Substitutions in a nanobody against a FlgN family protein

The target was a FlgN family protein from Spirochaeta thermophila: MVVLAHIMERTLEQMVRVVDEMLDLQESLRNALFEREWVEVEEKVTALLEKSQALQMLEEDRTRVYAELLAELELPPDTPLRTALRYIDPPEAQGIEDVAGRLRERLFRVRGLGEVIARYAEASYAAVYACLRDLFPDRFLGGYGKDGRRSQSESSLLIDTRL

The starting nanobody, numbered sequentially along its chain, was: QVQLQESGGGLVQAGGSLRLSCAASGSVSGIWYSGWYRQAPGKQRELLASITDRGRTSYADSVKDRFTISRDNAKNTVYLQINSLKPEDTAVYYCNSYILSTSLSIGEYWGQGTQVTVSS

Nothing was measured experimentally; all structures and binding effects were computational predictions.

The first mutant combined Trp32Gln in CDR1 with Asp53Trp in CDR2. When these were applied, contact with the target was predicted to weaken greatly. The nanobody's Trp32 had rested against target Ile7, Arg10 and Thr11, while its Asp53 hydrogen-bonded to His6 and formed a salt bridge with Arg10. The mutant could not be placed reliably, perhaps because it lost both a broad ring and a complementary charge.

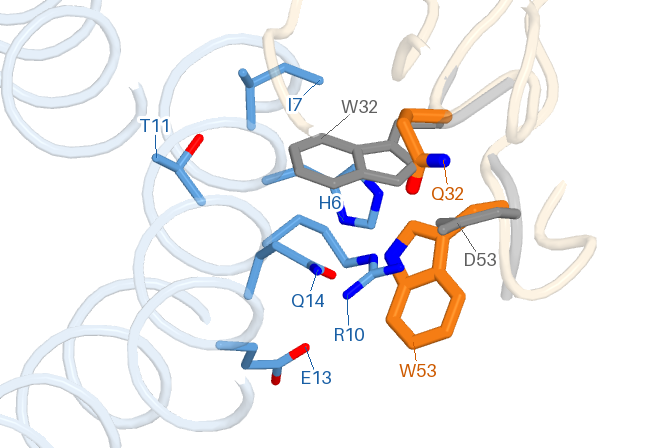
Trp32Gln and Asp53Trp are overlaid on the earlier pose, with old side chains gray, new ones orange, and target residues including His6, Ile7 and Arg10 blue. Each close-up shows one of several predicted models, with close polar atoms joined by dashes; the text follows the consensus of the predictions, so the two can differ.

For Arg56Pro with Ile106Ala, the call was that predicted binding fell steeply. Arg56 had paired with target Glu92, and Ile106 in CDR3 had lain against target Asp61, making backbone hydrogen bonds to it and Arg64. No dependable complex emerged. Proline cannot form a salt bridge and alanine offers little packing surface, so either could have contributed.

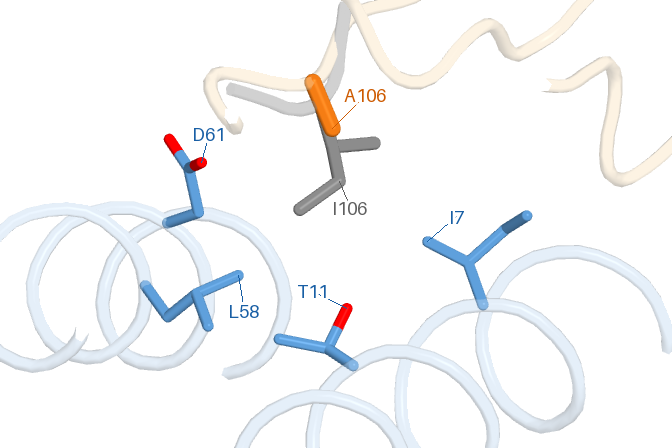
Ile106Ala is overlaid on the earlier pose near target Ile7, Thr11, Leu58 and Asp61.

Following Tyr33Lys and Asp53Thr, the modelled complex was much less stable and its geometry uncertain. Lysine put a charge where Tyr33 had touched the target's hydrophobic Val3, while threonine removed the charge facing target Arg10. Both were plausible mismatches.

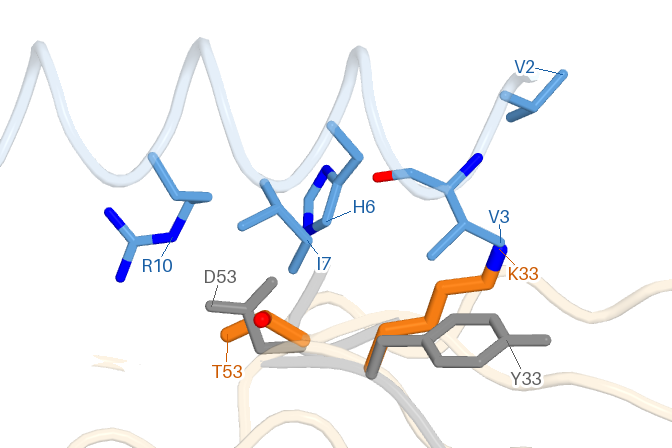
Tyr33Lys and Asp53Thr are overlaid on the earlier pose near target Val3, His6 and Arg10.

When Leu104Tyr was applied in CDR3, contact was expected to strengthen greatly. Leucine had only grazed target Gln14, Val18, Ala54, Leu58 and Asp61, whereas tyrosine packed against the first four. Its longer side chain, a ring with a polar tip, probably suited this mix of hydrophobic residues and glutamine. This mutant replaced the starting design as the current lead.

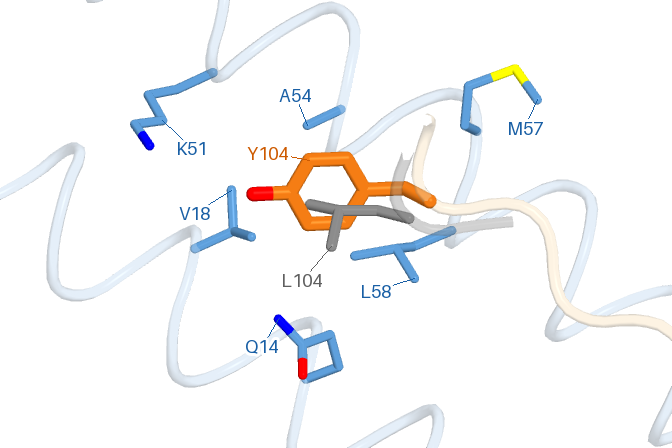
Leu104Tyr is shown with target Gln14, Val18, Ala54 and Leu58.

The call for Tyr104Gly was a large drop in computed binding. With no side chain, glycine gave up tyrosine's packing and merely brushed target Leu58 and Asp61, which suggested that this patch needed filling.

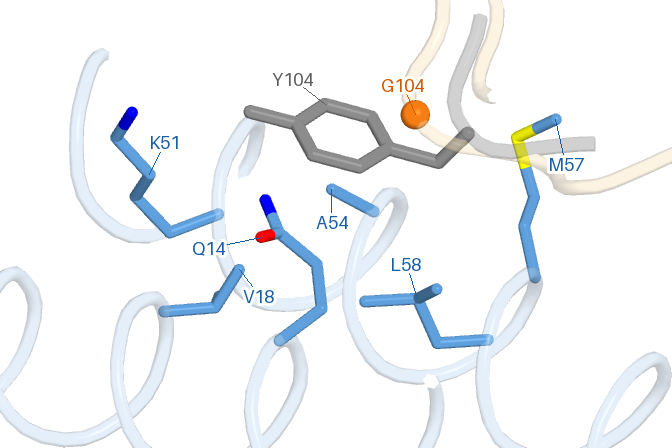
Tyr104Gly is shown with target Gln14, Val18, Ala54 and Leu58.

Following Tyr98Lys and Tyr104Asp, the predicted complex was about equally stable, and the current lead was kept. Lys98 retained contact with target Val3 and Ile7, presumably through its hydrocarbon stem, but lost Leu4. Asp104 lost target Val18, yet still packed against Ala54 and Leu58 and hydrogen-bonded to Gln14. That bond may have offset the smaller surface, so a ring at 104 did not appear essential.

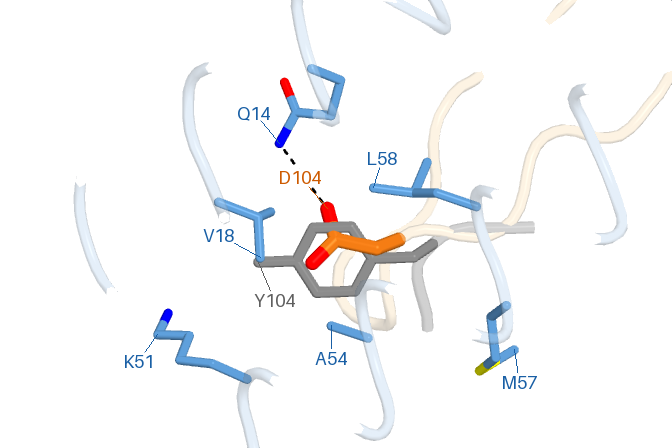
Tyr104Asp is shown with target Gln14, Ala54 and Leu58.

When Trp32Met and Leu100Ser were applied, contact was predicted to weaken sharply. In the current lead, both original residues touched target Gln14, and Trp32 also covered Ile7, Arg10 and Thr11. A flexible methionine and a small serine probably could not replace that surface, although the mutant's own contacts were unresolved.

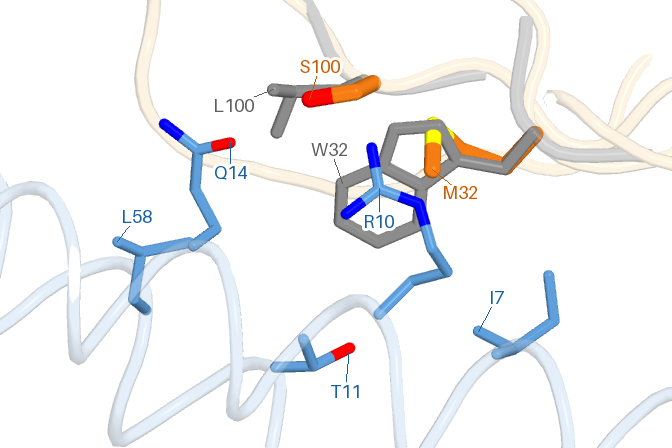
Trp32Met and Leu100Ser are overlaid on the earlier pose near target Ile7, Arg10 and Gln14.

For Trp32Val with Ser103Val, predicted binding was far down. Val32 still met target Ile7 and Arg10 but lost Thr11, Gln14 and the backbone hydrogen bond to His6. Position 103 only skimmed target Met57 before and after. Elsewhere, the nanobody's Tyr104 gained a hydrogen bond to target Lys51 but left Gln14, and its Ile106 stopped packing against Asp61. The shrinkage at 32 seemed the likelier cause, though it was not tested alone.

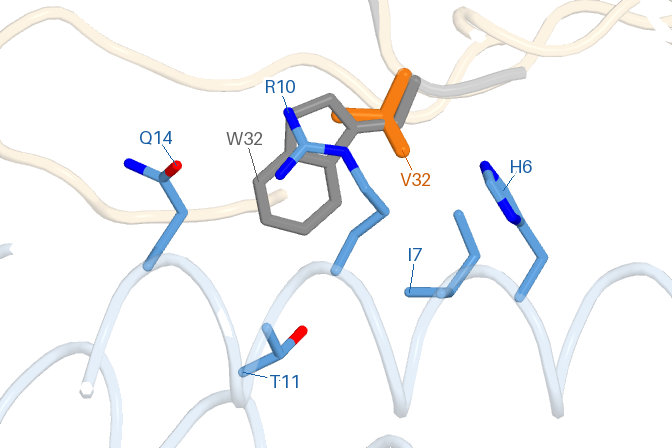
Trp32Val is shown with target His6, Ile7, Arg10, Thr11 and Gln14.

Following Tyr33Met and Leu100Ser, the computed complex was far less stable, with no clear binding position. Tyr33 had covered target Val3, and Leu100 had leaned on target Gln14. Methionine remained hydrophobic, so the loss may have reflected its different shape, serine's short reach, or both.

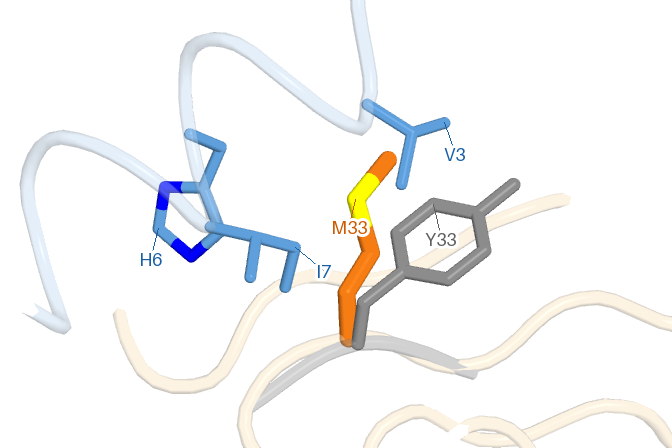
Tyr33Met is overlaid on the earlier pose near target Val3, His6 and Ile7.

When Trp32Tyr and Ile106Lys were applied, contact was expected to weaken severely, and no trustworthy arrangement was found. Tyrosine offered a smaller ring to the target surface from Ile7 to Gln14. Lysine replaced an isoleucine lying against target Thr11 and Asp61, where nearby Arg64 might have countered any attraction to the aspartate.

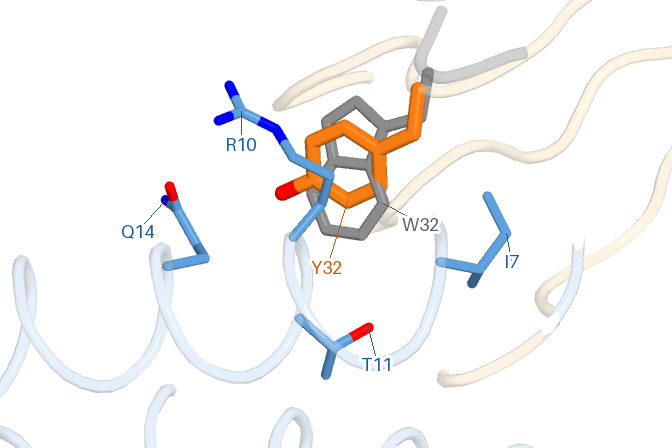
Trp32Tyr is shown with target Ile7, Arg10, Thr11 and Gln14.

The call for Asp53His with Leu100Tyr was much lower predicted binding. Histidine could not supply the negative charge that had paired with target Arg10, and tyrosine may have been too bulky for leucine's place beside target Gln14. Without a reliable structure, both explanations remained tentative.

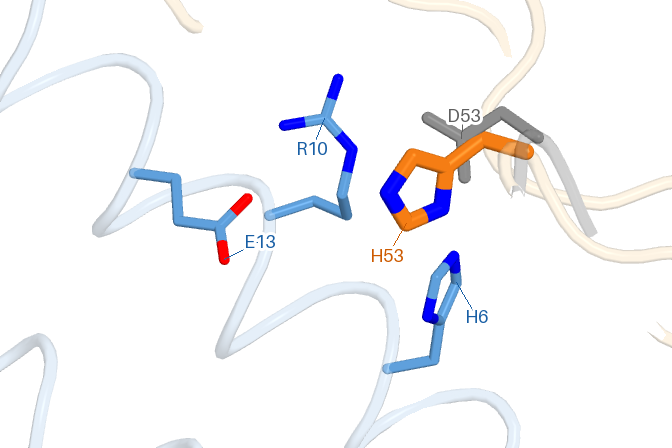
Asp53His is overlaid on the earlier pose near target His6, Arg10 and Glu13.

Following Ser105Thr and Ile106Val, the modelled complex was more stable, and both substitutions joined the current lead. Thr105 lightly touched target Met57 and Asp61, as serine had, and now Arg64 too. Val106 lost isoleucine's contact with target Thr11, kept the packing and backbone hydrogen bond at Asp61, and added a backbone bond to Arg64. These compact, beta-branched residues may have helped seat the CDR3 backbone, but their effects could not be separated.

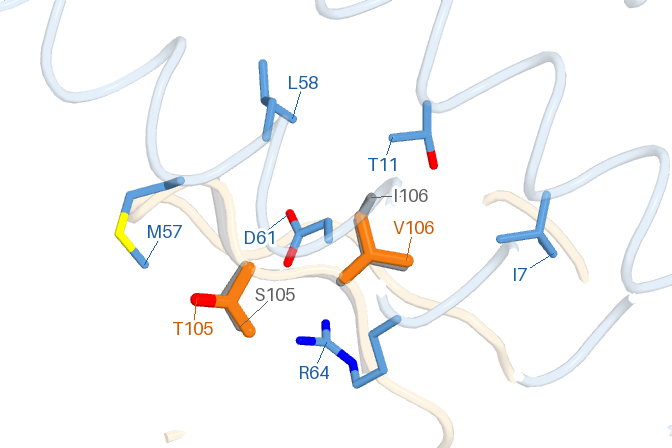
Ser105Thr and Ile106Val are shown with target Thr11, Met57, Asp61 and Arg64.

When Val106Pro was applied, contact was predicted to weaken greatly, leaving no well-defined complex. Proline lacks a backbone amide hydrogen and restricts the chain's shape, so it probably disrupted valine's backbone hydrogen bonding with target Asp61 and Arg64.

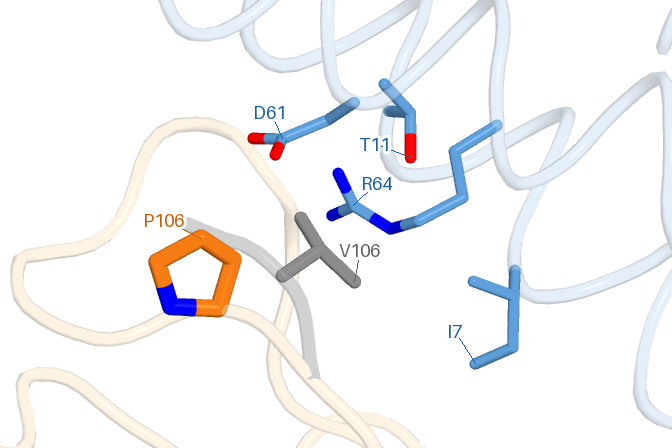
Val106Pro is overlaid on the earlier pose near target Asp61 and Arg64.

For Asp53Arg with Arg54Lys, computed binding was sharply down, and the nanobody's placement was uncertain. Arg53 would have faced target Arg10 with a like charge, plausibly turning attraction into repulsion. Lys54 stayed positive but may not have reproduced arginine's salt bridges to target Glu9 and Glu13.

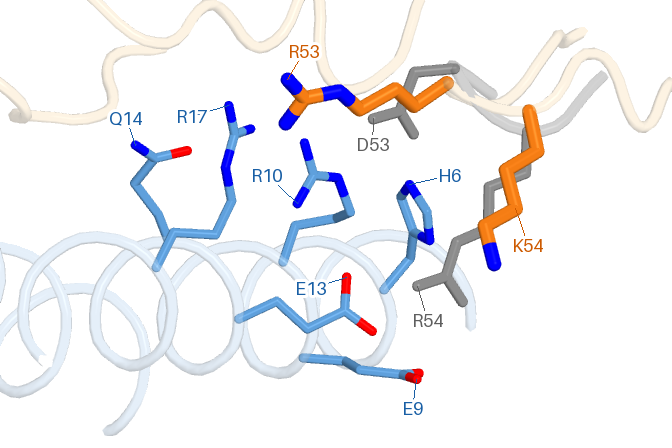
Asp53Arg and Arg54Lys are overlaid on the earlier pose near target Glu9, Arg10 and Glu13.

Following Gly30Ser and Glu108Asn, the predicted complex was more stable, and this mutant became the current lead. Neither original residue had a steady target contact; Ser30 just grazed target Arg10, and Asn108 still had none. The nanobody's Arg56 regained the salt bridge to target Glu92 seen in the starting design. The substituted residues' own contacts did not explain the gain, which may have been indirect.

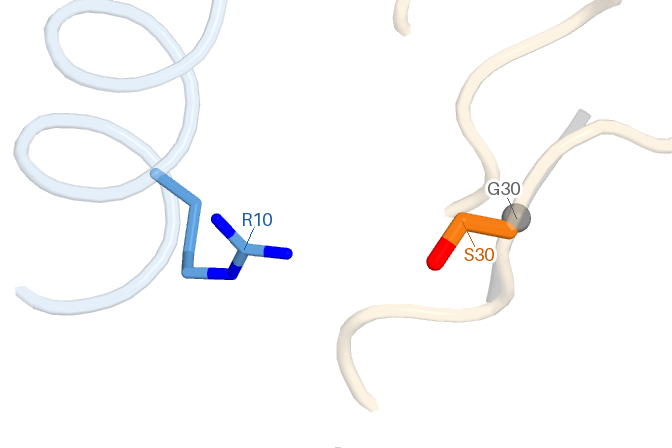
Gly30Ser is shown with target Arg10.

When Thr52His and Asp53Ser were applied, contact was expected to become much weaker. Histidine may have crowded target His6, against which Thr52 had rested, and serine could not preserve the salt bridge to target Arg10. The mutant's structure was too uncertain to confirm either effect.

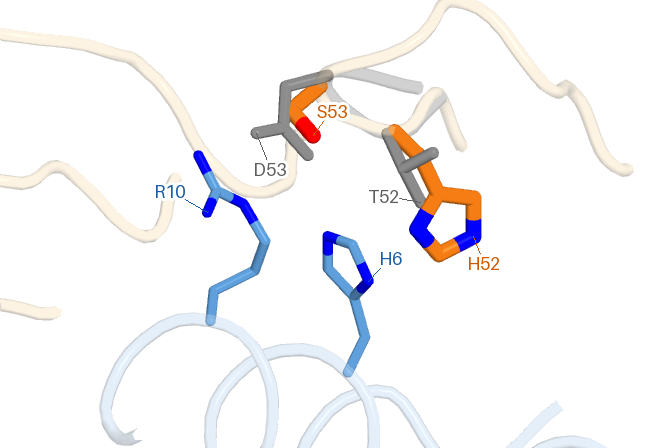
Thr52His and Asp53Ser are overlaid on the earlier pose near target His6 and Arg10.

The call for Leu100Gln with Val106Gln was a steep fall in predicted binding. Gln100 still touched target Gln14. Gln106 packed against target Asp61 and hydrogen-bonded to Thr11, but the backbone bonds to Asp61 and Arg64 disappeared. The nanobody's Tyr98 also lost target Val3 and Leu4, while its Tyr104 gained Val18. The new contacts apparently could not repay those losses.

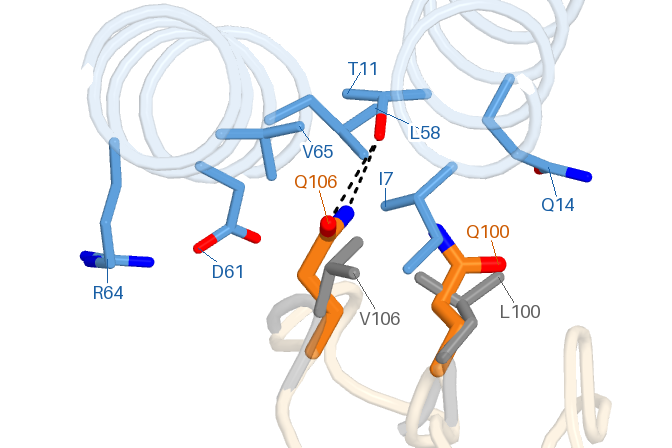
Leu100Gln and Val106Gln are shown with target Thr11, Gln14, Asp61 and Arg64.

Following Asp53Thr and Val106Glu, the modelled complex was far less stable and had no settled geometry. Threonine removed the charge partner of target Arg10, while glutamate brought a negative charge to valine's place beside target Asp61. Both probably worsened the electrostatic fit.

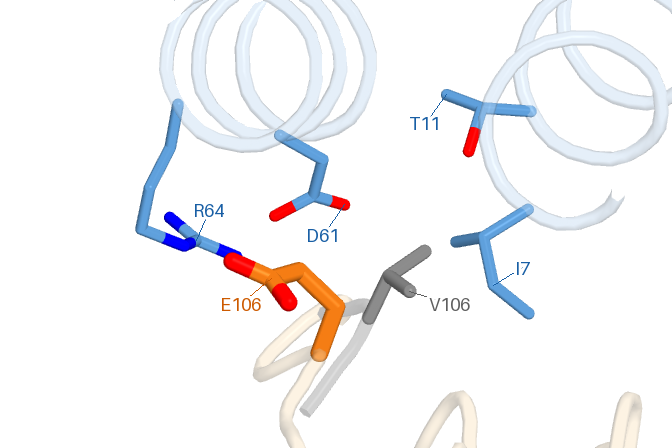
Val106Glu is overlaid on the earlier pose near target Thr11, Asp61 and Arg64.

The best design overall carried Gly30Ser, Leu104Tyr, Ser105Thr, Ile106Val and Glu108Asn, and was predicted to bind far better than the starting nanobody, with a confidently modelled interface.

Its sequence was: QVQLQESGGGLVQAGGSLRLSCAASGSVSSIWYSGWYRQAPGKQRELLASITDRGRTSYADSVKDRFTISRDNAKNTVYLQINSLKPEDTAVYYCNSYILSTSYTVGNYWGQGTQVTVSS

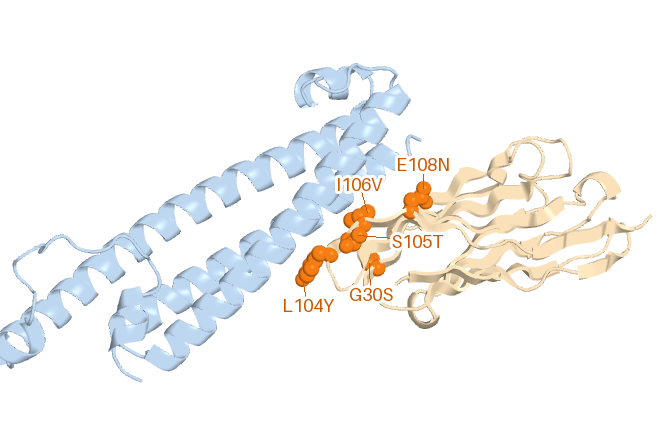
The final complex is shown with the target pale blue, the nanobody pale orange and side chains that differ from the start as orange spheres.

Against this largely helical site, the predictions favored a binder with a broad tryptophan at 32 over target Ile7, Arg10, Thr11 and Gln14, and an aspartate at 53 facing His6 and Arg10. Around these, Arg54 paired with target Glu9 and Glu13, and Arg56 with Glu92. Tyr33 and Tyr98 covered the hydrophobic patch around target Val3, while Thr52 met His6 and Leu100 met Gln14. These binder positions were changed only in double mutants, so their individual importance remained an inference.

In CDR3, the predictions favored a side chain at 104 that engaged target Gln14, Ala54 and Leu58 together: tyrosine did so, as did aspartate when paired with Lys98. They also favored a compact valine at 106, alongside Thr105, with its backbone bonded to target Asp61 and Arg64. Ser30 and Asn108 helped as a pair despite little direct contact. The clearest things to avoid were glycine at 104 and proline at 106, and predicted binding also fell sharply in every mutant that replaced Trp32, Tyr33, Asp53 or Leu100, or put alanine or a long polar or charged side chain at 106.